Biochemist: The target is bacterial glucose 1-dehydrogenase 2: MEGISRERLQRVFSVNVVGPFLCCREAIRRMGVGGSIVNVSSVASRTGSPNEYVDYAASKGAIDSLTIGLAKEVAGRGIRVKAVRPGIIDTEIHADGGEPGRAQRIGPKLPLGRCGTAEEVAEAIVWLLSDRASFTSGQFIDVAGGI

The starting minibinder is: RRRRSRAARRRVVDFDDDDDGDLVEIEVDPDEVEDDEELIEEVFDAILADADPDAGNVEPFRFRFEGRQILILVTRPPDPDGPDFAFDFQ

Backbone model:
């Protein structure tokens, strides 16, 4: 926390909070009756990511609140708003914000003995978007392998 | 993510160089927009104009927002319910 610059904090919130707000607003302007929105949050929104990414965690907490509030606001239009909260996922976007090899180092320590995959997160997103999740709104699916 | 032949499923972060051409990149000239709000409007216009009705259940689109790659997934229902969206900000 002490090492987080004002500039980093502003950038994290601009991208991770303002961006999703603008996208959600634009989406609901173009949706009629029905439809759904899924935001990608993180388990960090509830764990807080101490000593690593407290600013990121705070930004995802804002996405959780946005998801809940918007879901209630547009429910009368039949629009569902939900989020996934991925845990430690082995992704191919690495060098910009992550440690290469982090998944190989951390995965064995996780409850399922490995990191999740992008496909495993995508399956939850697709389900939440579909009519099979027709009674799910303002709610979250943690895709985090037990953490 | 989802592909037309279902040969591979890739999330979000597929690089154009390393993966097939299913992911659509949307570029907006920064000189053509005043602010982030107008940028987002242009991105949505492009997505809804360019979405492939044959792409299956979900079609991924990518654009840059403040130096980061953002993914929007869209579904196109056949009825008047309108499109569904997922937003993945990193």
């Amino acid at each position: 926390m002490e090492g987080i610059s004002r500039e980093r904090l502003q950038r994290v919130f601009s991208v991770n909070v303002v961006g999703p707000f603008l996208c959600c607003r634009e989406a609901i302007r173009r949706m009629g009756v029905g439809g759904s929105i899924v935001n990608v949050s993180s388990v960090a929104s509830r764990t807080g990511s101490p000593n690593e990414y407290v600013d990121y965690a705070a930004s995802k907490g804002a996405i959780d609140s946005l998801t809940i509030g918007l879901a209630k606001e547009v429910a009368g239009r039949g629009i569902r708003v939900k989020a996934v909260r991925p845990g430690i996922i082995d992704t191919e976007i690495h060098a910009d914000g992550g440690e290469p090899g982090r998944a190989q180092r951390i995965g064995p320590k996780l409850p399922l003995g490995r990191c999740g995959t992008a496909e495993e997160v995508a399956e939850a997103i697709v389900w939440l978007l579909s009519d099979r999740a027709s009674f799910t709104s303002g709610q979250f699916i943690d895709v985090a392998g037990g953490i | 993510r989802r592909r037309r032949s279902r040969a591979a499923r890739r999330r979000v972060v597929d690089f154009d160089d390393d993966d097939d051409g299913d992911l659509v990149e949307i570029e907006v000239d920064p000189d053509e927009v005043e602010d982030d709000e107008e940028l987002i409007e242009e991105v949505f216009d492009a997505i809804l104009a360019d979405a492939d009705p044959d792409a299956g259940n979900v079609e991924p689109f990518r654009f840059r927002f403040e130096g980061r790659q953002i993914l929007i997934l869209v579904t196109r229902p056949p009825d008047p319910d309108g499109p569904d969206f997922a937003f993945d900000f990193q």

Structural biologist: Every structure here, and every gain, loss or lack of change in binding, is a computational estimate rather than a measurement.

Biochemist: Does A8Y/E37R/R68F match, exceed or fall short of our reference, the starting design?

Structural biologist: It is predicted to fall far short, with no reliable placement on the target. In the reference, binder Glu37 forms a salt bridge with target Arg25, binder Arg68 rests on target Val15, and binder Ala8 has no steady contact. E37R could turn attraction into repulsion, but its effect isn't isolated.

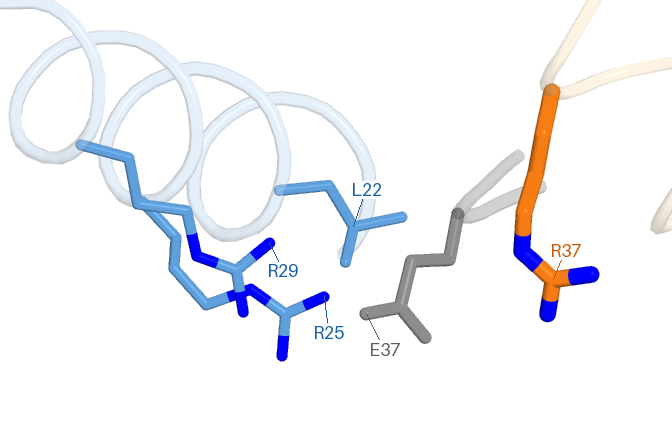
E37R overlaid on the earlier pose, with the old side chain gray, the new one orange, and target Leu22, Arg25 and Arg29 blue. In every panel, a dashed line is a polar contact in that particular model; the text goes by what most predictions agree on, which may be fewer bonds.

Biochemist: Is binding impaired by R11A/F89L?

Structural biologist: Yes, severely, in the prediction, and the bound arrangement becomes uncertain. Binder Arg11 has no regular partner, whereas binder Phe89, in the terminal loop, covers target Val15, Gly19, Pro20 and Cys23. Glycine leaves a shallow spot on that helix, which a ring may fill better than leucine.

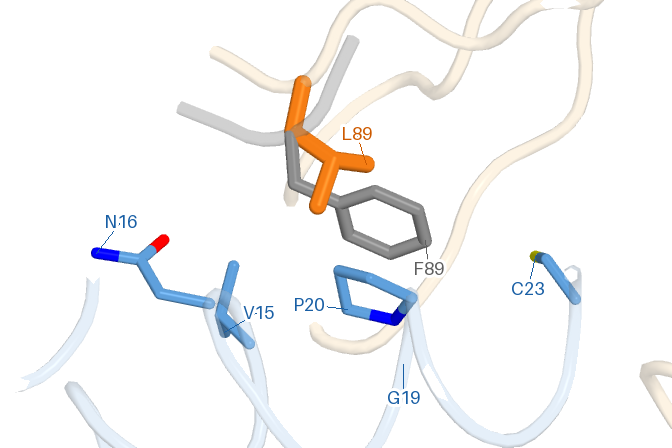
F89L beside target Val15, Gly19, Pro20 and Cys23.

Biochemist: What's E37A/F44W/A86N likely to do to binding?

Structural biologist: Diminish it greatly; no convincing complex is predicted. Alanine cannot keep the salt bridge to target Arg25. Binder Phe44, on the first helix, fits against target Cys23, Glu26, Ala27 and Arg30, where tryptophan may be too bulky, and A86N puts a polar group by target Val38. Any of these could contribute.

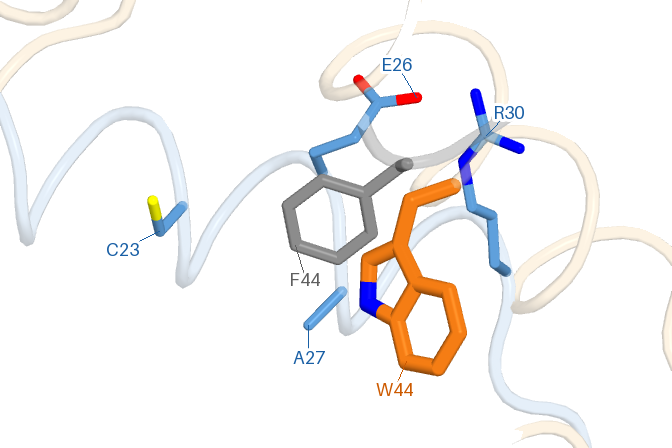
F44W overlaid on the earlier pose, with target Cys23, Glu26, Ala27 and Arg30.

Biochemist: Does E41K/F87Y hurt binding?

Structural biologist: Yes, predicted binding suffers badly, leaving no trustworthy pose. Binder Glu41 lies near target Glu26, so lysine looks reasonable by charge. Binder Phe87, on the fifth strand, nestles among target Cys23, Cys24, Ala27 and Ile37. Burying a hydroxyl there may be costly, though I can't separate the substitutions.

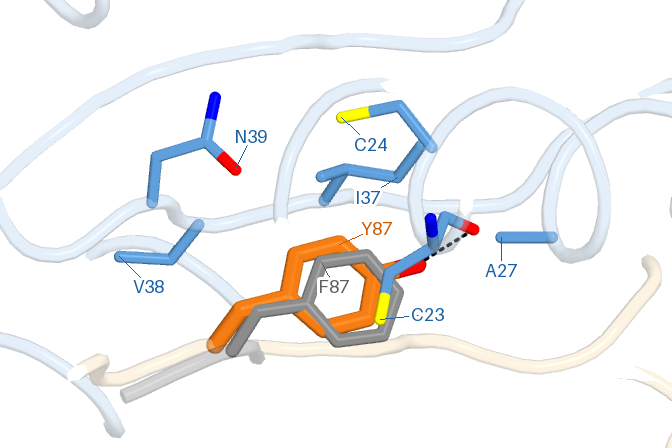
F87Y among target Cys23, Cys24, Ala27 and Ile37.

Biochemist: Does R11W/F89S make it bind better?

Structural biologist: No, it is expected to bind far worse, and its position is unresolved. Binder position 11 starts without steady contacts, so I suspect serine is too small and polar to replace the ring over target Gly19 and Pro20. Again, that is an inference from paired substitutions.

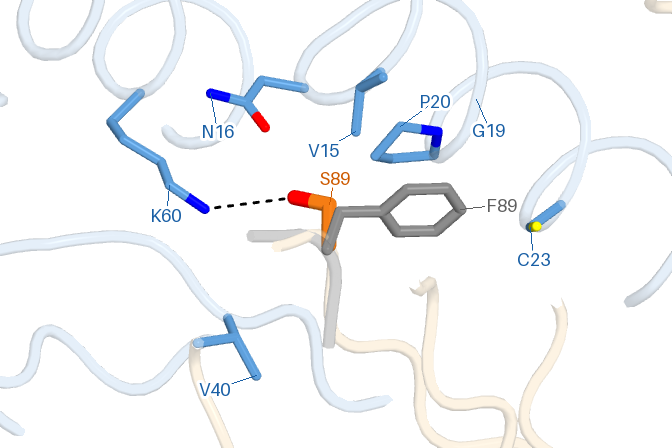
F89S near target Val15, Gly19, Pro20 and Cys23.

Biochemist: Is D19H/F87D likely to hurt the interaction?

Structural biologist: Yes, a large loss is predicted, without a dependable complex to inspect. Binder Asp19 is a loop residue with no consistent target contact. The likelier cause is F87D, which would put a charge into the nonpolar patch around target Ala27 and Ile37.

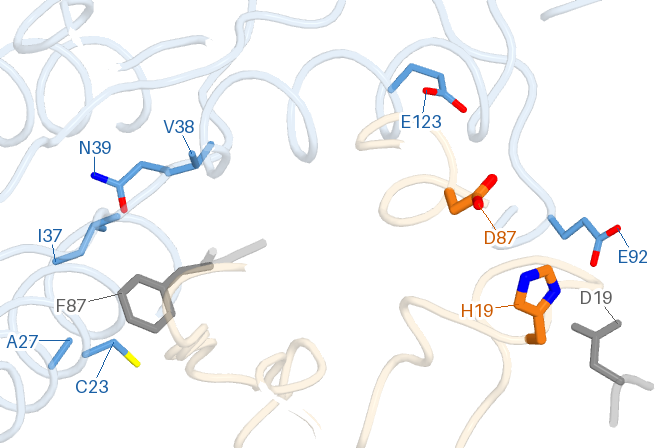
F87D and D19H overlaid on the earlier pose, with target residues including Cys23, Ala27 and Ile37.

Biochemist: How does R68E compare with the reference, still the starting design?

Structural biologist: It exceeds it in predicted binding and becomes the reference. Binder Arg68, on the fourth strand, sits near the similarly charged target Arg11. Glutamate makes a salt bridge there and still touches target Val15. The binder shifts, and its Glu66 gains a backbone hydrogen bond with target Arg11. Replacing repulsion with attraction plausibly explains the gain.

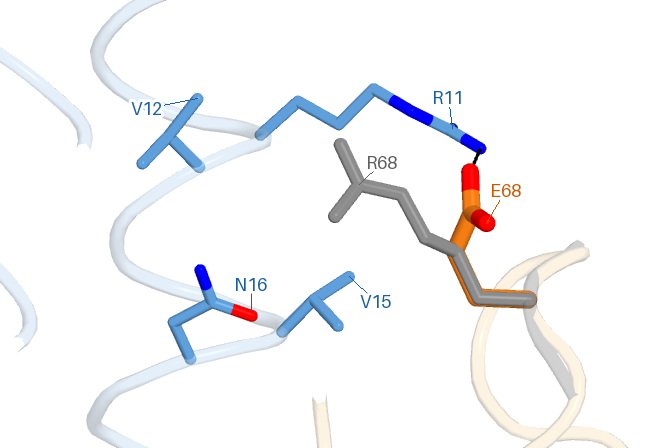
R68E with target Arg11, Val12, Val15 and Asn16.

Biochemist: Is binding impaired by D19L/E66R/F85L?

Structural biologist: Yes, the computed loss is large. Binder Phe85 contacts target Ala27 and Met31 and pairs its backbone with target Ser36 and Val38; leucine, in a shifted pose, only grazes Met31. Binder Glu68 also loses its salt bridge. Binder Arg66 keeps a hydrogen bond to target Ser14, and binder position 19 stays unengaged, so the disrupted strand pairing seems the likeliest cause.

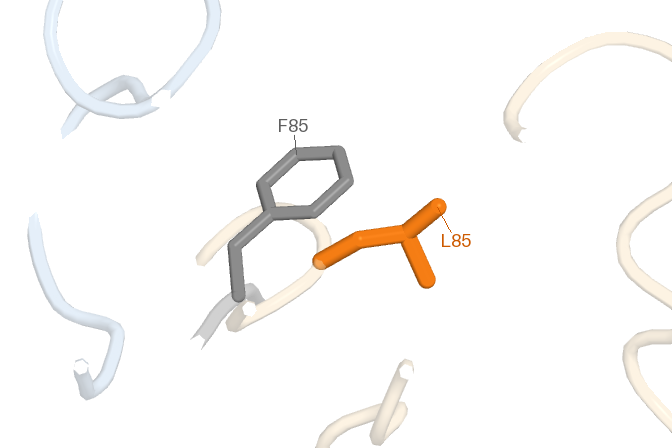
F85L with the old binder overlaid on the new pose and no target residue near enough to draw.

Biochemist: What should E37D/T75L do?

Structural biologist: Diminish binding, by the prediction. Binder Asp37 preserves the salt bridge to target Arg25, and binder Leu75 reaches target Leu129, where threonine has no steady contact. However, the pose moves and binder Glu66 loses its backbone hydrogen bond with target Arg11. An added contact doesn't guarantee a better candidate.

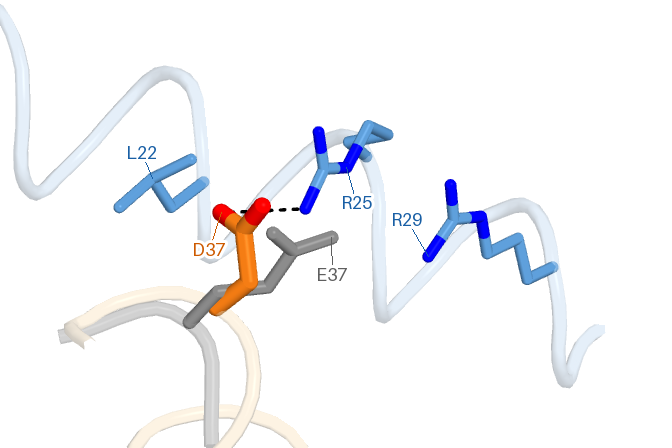
E37D beside target Leu22, Arg25 and Arg29.

Biochemist: Does E66M/D84V hurt binding?

Structural biologist: No, it is predicted to help, and this candidate becomes the reference. Binder Met66 trades a hydrogen bond to target Ser14 for packing against Ser14 and Val15. Binder Val84 gives up aspartate's hydrogen bond to the target Ser36 backbone but lies against Ser36 and Leu129. Added nonpolar contact at either site may outweigh those losses and that of binder Glu41's bond to target Arg30.

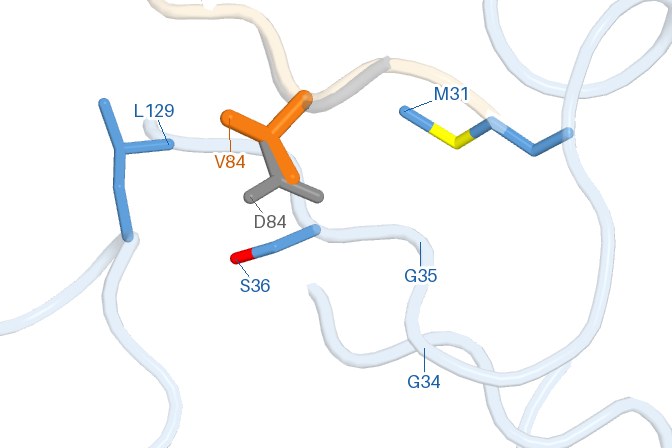
D84V with target Gly35, Ser36 and Leu129.

Biochemist: Does F85L alone improve binding?

Structural biologist: No, modelled binding is far worse. Leucine keeps the backbone pairing and still meets target Ala27 and Met31. Yet binder Ala86 loses its packing against target Val38, binder Phe87 leaves target Ala27, and binder Met66 loses its bond to target Arg11. New polar contacts with target Arg25 and Lys60 apparently don't compensate. The larger ring may help seat the whole strand.

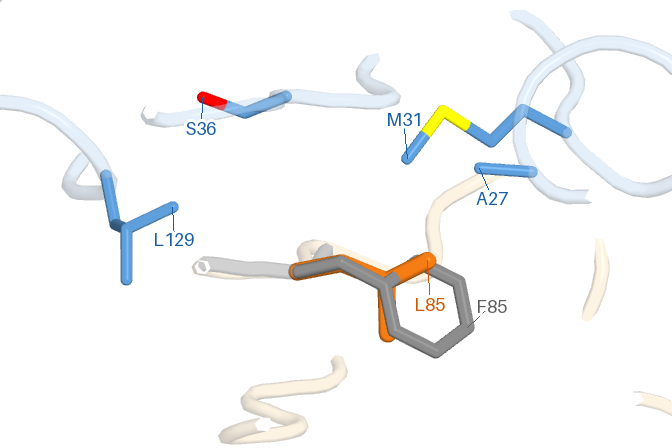
F85L beside target Ala27, Met31, Ser36 and Leu129.

Biochemist: Would you expect E68F/A86S/D88Y to hurt the interaction?

Structural biologist: Yes, it is predicted to hurt greatly. Binder Phe68 touches target Arg11 and Val15 but cannot form the salt bridge. Binder Ser86 swaps packing against target Val38 for hydrogen bonding to Ser36, while binder Tyr88 keeps target Val40 and adds Ile125. Binder Gln90 loses a backbone hydrogen bond with target Tyr56. No single cause stands out.

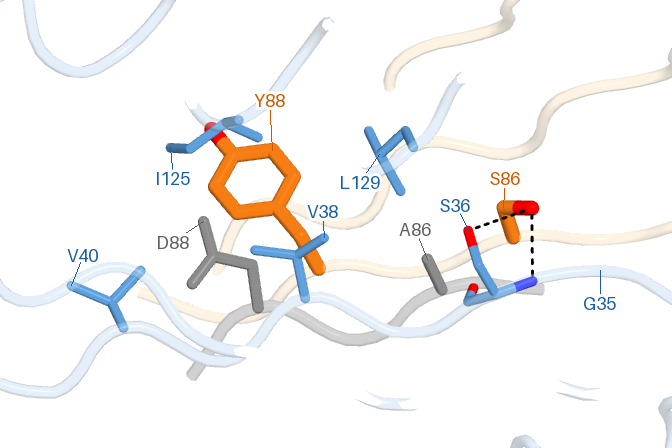
A86S and D88Y with the old binder overlaid on the new pose, near target Ser36, Val38, Val40 and Ile125.

Biochemist: Does P83L/F85L match, exceed or fall short of the reference?

Structural biologist: It falls short in predicted binding. Binder position 83 only brushes the target with either side chain. The pose shifts, and binder Leu85 loses the pairing with target Ser36 and Val38 and the packing against Ala27 and Met31. That fits a need for phenylalanine, although removing the loop's proline may also matter.

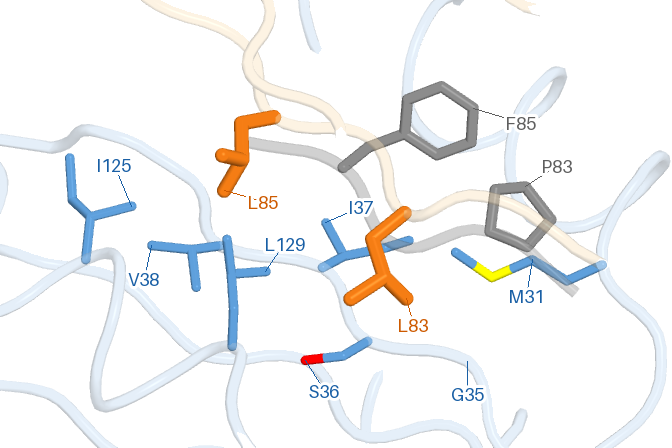
F85L and P83L with target Met31, Ser36, Val38 and Leu129.

Biochemist: Is binding impaired by M66R/P77H/V84R?

Structural biologist: Not at all; predicted binding is enhanced, making this the reference. Binder Arg84 keeps the packing against target Ser36 and Leu129, hydrogen bonds to the backbone of target Gly34 and Leu129, and forms a salt bridge with target Asp131. Binder Arg66 hydrogen bonds to target Ser14, while binder His77, like the proline, has no steady partner. Binder Asp81 gains backbone pairing with target Gly32, though binder Glu68 loses its salt bridge. V84R is an appealing explanation, but it isn't isolated.

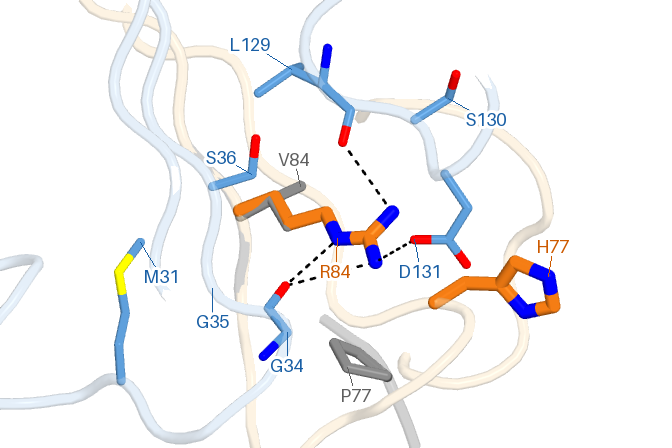
V84R and P77H with target Gly34, Ser36, Leu129 and Asp131.

Biochemist: What's L71R likely to do?

Structural biologist: Reduce binding, according to the prediction. Neither side chain at this position on the binder's fourth strand consistently touches the target, so the contacts don't explain the loss.

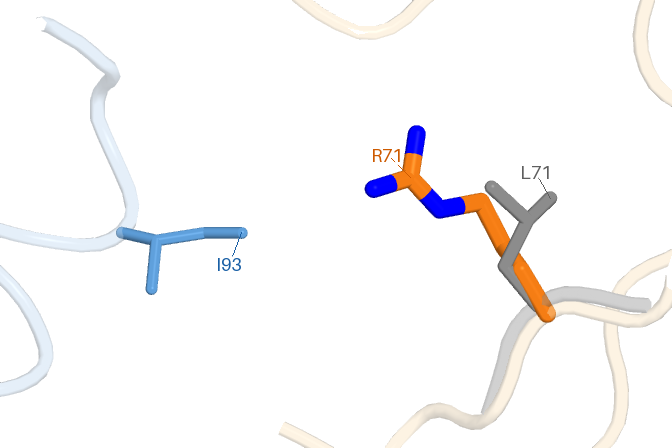
L71R with target Ile93.

Biochemist: Does E37D/T75L/F85L hurt binding?

Structural biologist: Yes, computed binding drops. Binder Asp37 keeps the bridge to target Arg25 but leaves Leu22, and binder Leu85 keeps its backbone pairing but leaves target Ala27. Binder Leu48 and Arg66 also lose contacts with target Arg30 and Ser14, respectively. Gains, including binder Leu75 against target Leu129 and Ser130, seem insufficient.

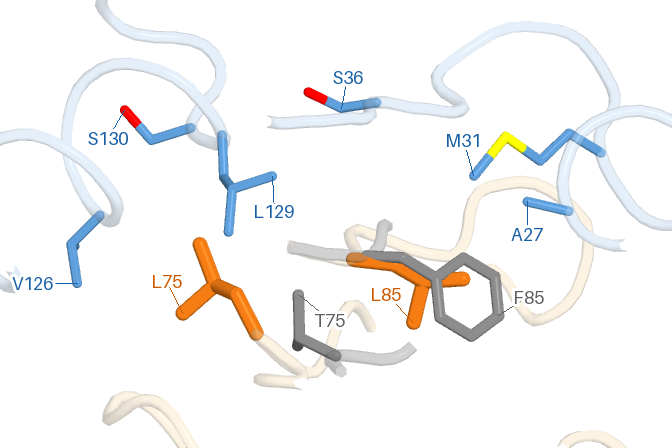
F85L and T75L with target Ala27, Met31, Leu129 and Ser130.

Biochemist: Does R66S/E68I/F89R make it bind better?

Structural biologist: No, it is predicted to bind far worse, with no credible docking arrangement. The substitutions affect binder Arg66's hydrogen bond to target Ser14, binder Glu68's contact with target Val15, and binder Phe89's nonpolar seat. A charge in that seat is probably unfavorable, though the others may contribute.

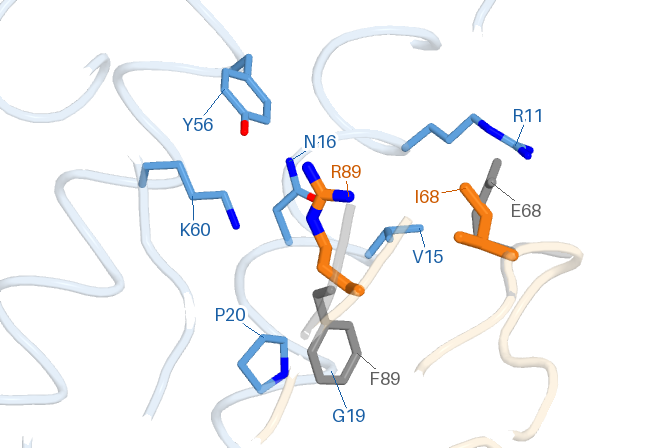
F89R and E68I near target Arg11, Val15, Gly19, Pro20 and Lys60.

Biochemist: Which candidate is best overall?

Structural biologist: The one carrying E66R/R68E/P77H/D84R relative to the start. Its predicted binding is far better, and its interface is confidently modelled. Its sequence is: RRRRSRAARRRVVDFDDDDDGDLVEIEVDPDEVEDDEELIEEVFDAILADADPDAGNVEPFRFRFRGEQILILVTRHPDPDGPRFAFDFQ

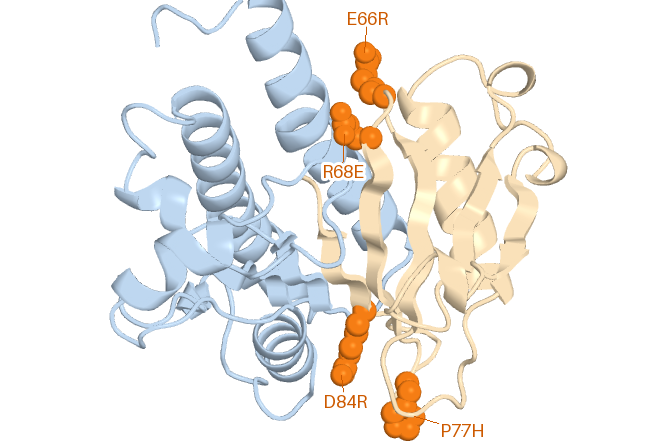
The whole final complex, with the target pale blue, the binder pale orange, and side chains that differ from the start as orange spheres.

Biochemist: What does this target want from a binder?

Structural biologist: The predictions favor a strand that pairs with the backbone of target Ser36, Val38 and Val40, with phenylalanines at binder positions 85, 87 and 89 covering the neighboring nonpolar surface. The evidence is direct for 85; the other two change only alongside further substitutions. The best candidate also keeps the binder helix, whose Ile40, Phe44 and Leu48 lie along the target helix while its Glu37 and Asp45 pair with target Arg25 and Arg30.

At the edges, the predictions favor glutamate over arginine at binder position 68, perhaps mainly to avoid repelling target Arg11, since the salt bridge doesn't persist. With less certainty, they favor arginine at binder position 84, reaching target Asp131 and nearby backbone, while position 66 accepts several side chains. They argue against shrinking the binder's strand and terminal phenylalanines or making them polar, against arginine at its position 71, and against trading established contacts for extra nonpolar ones at the periphery without checking how the whole interface responds.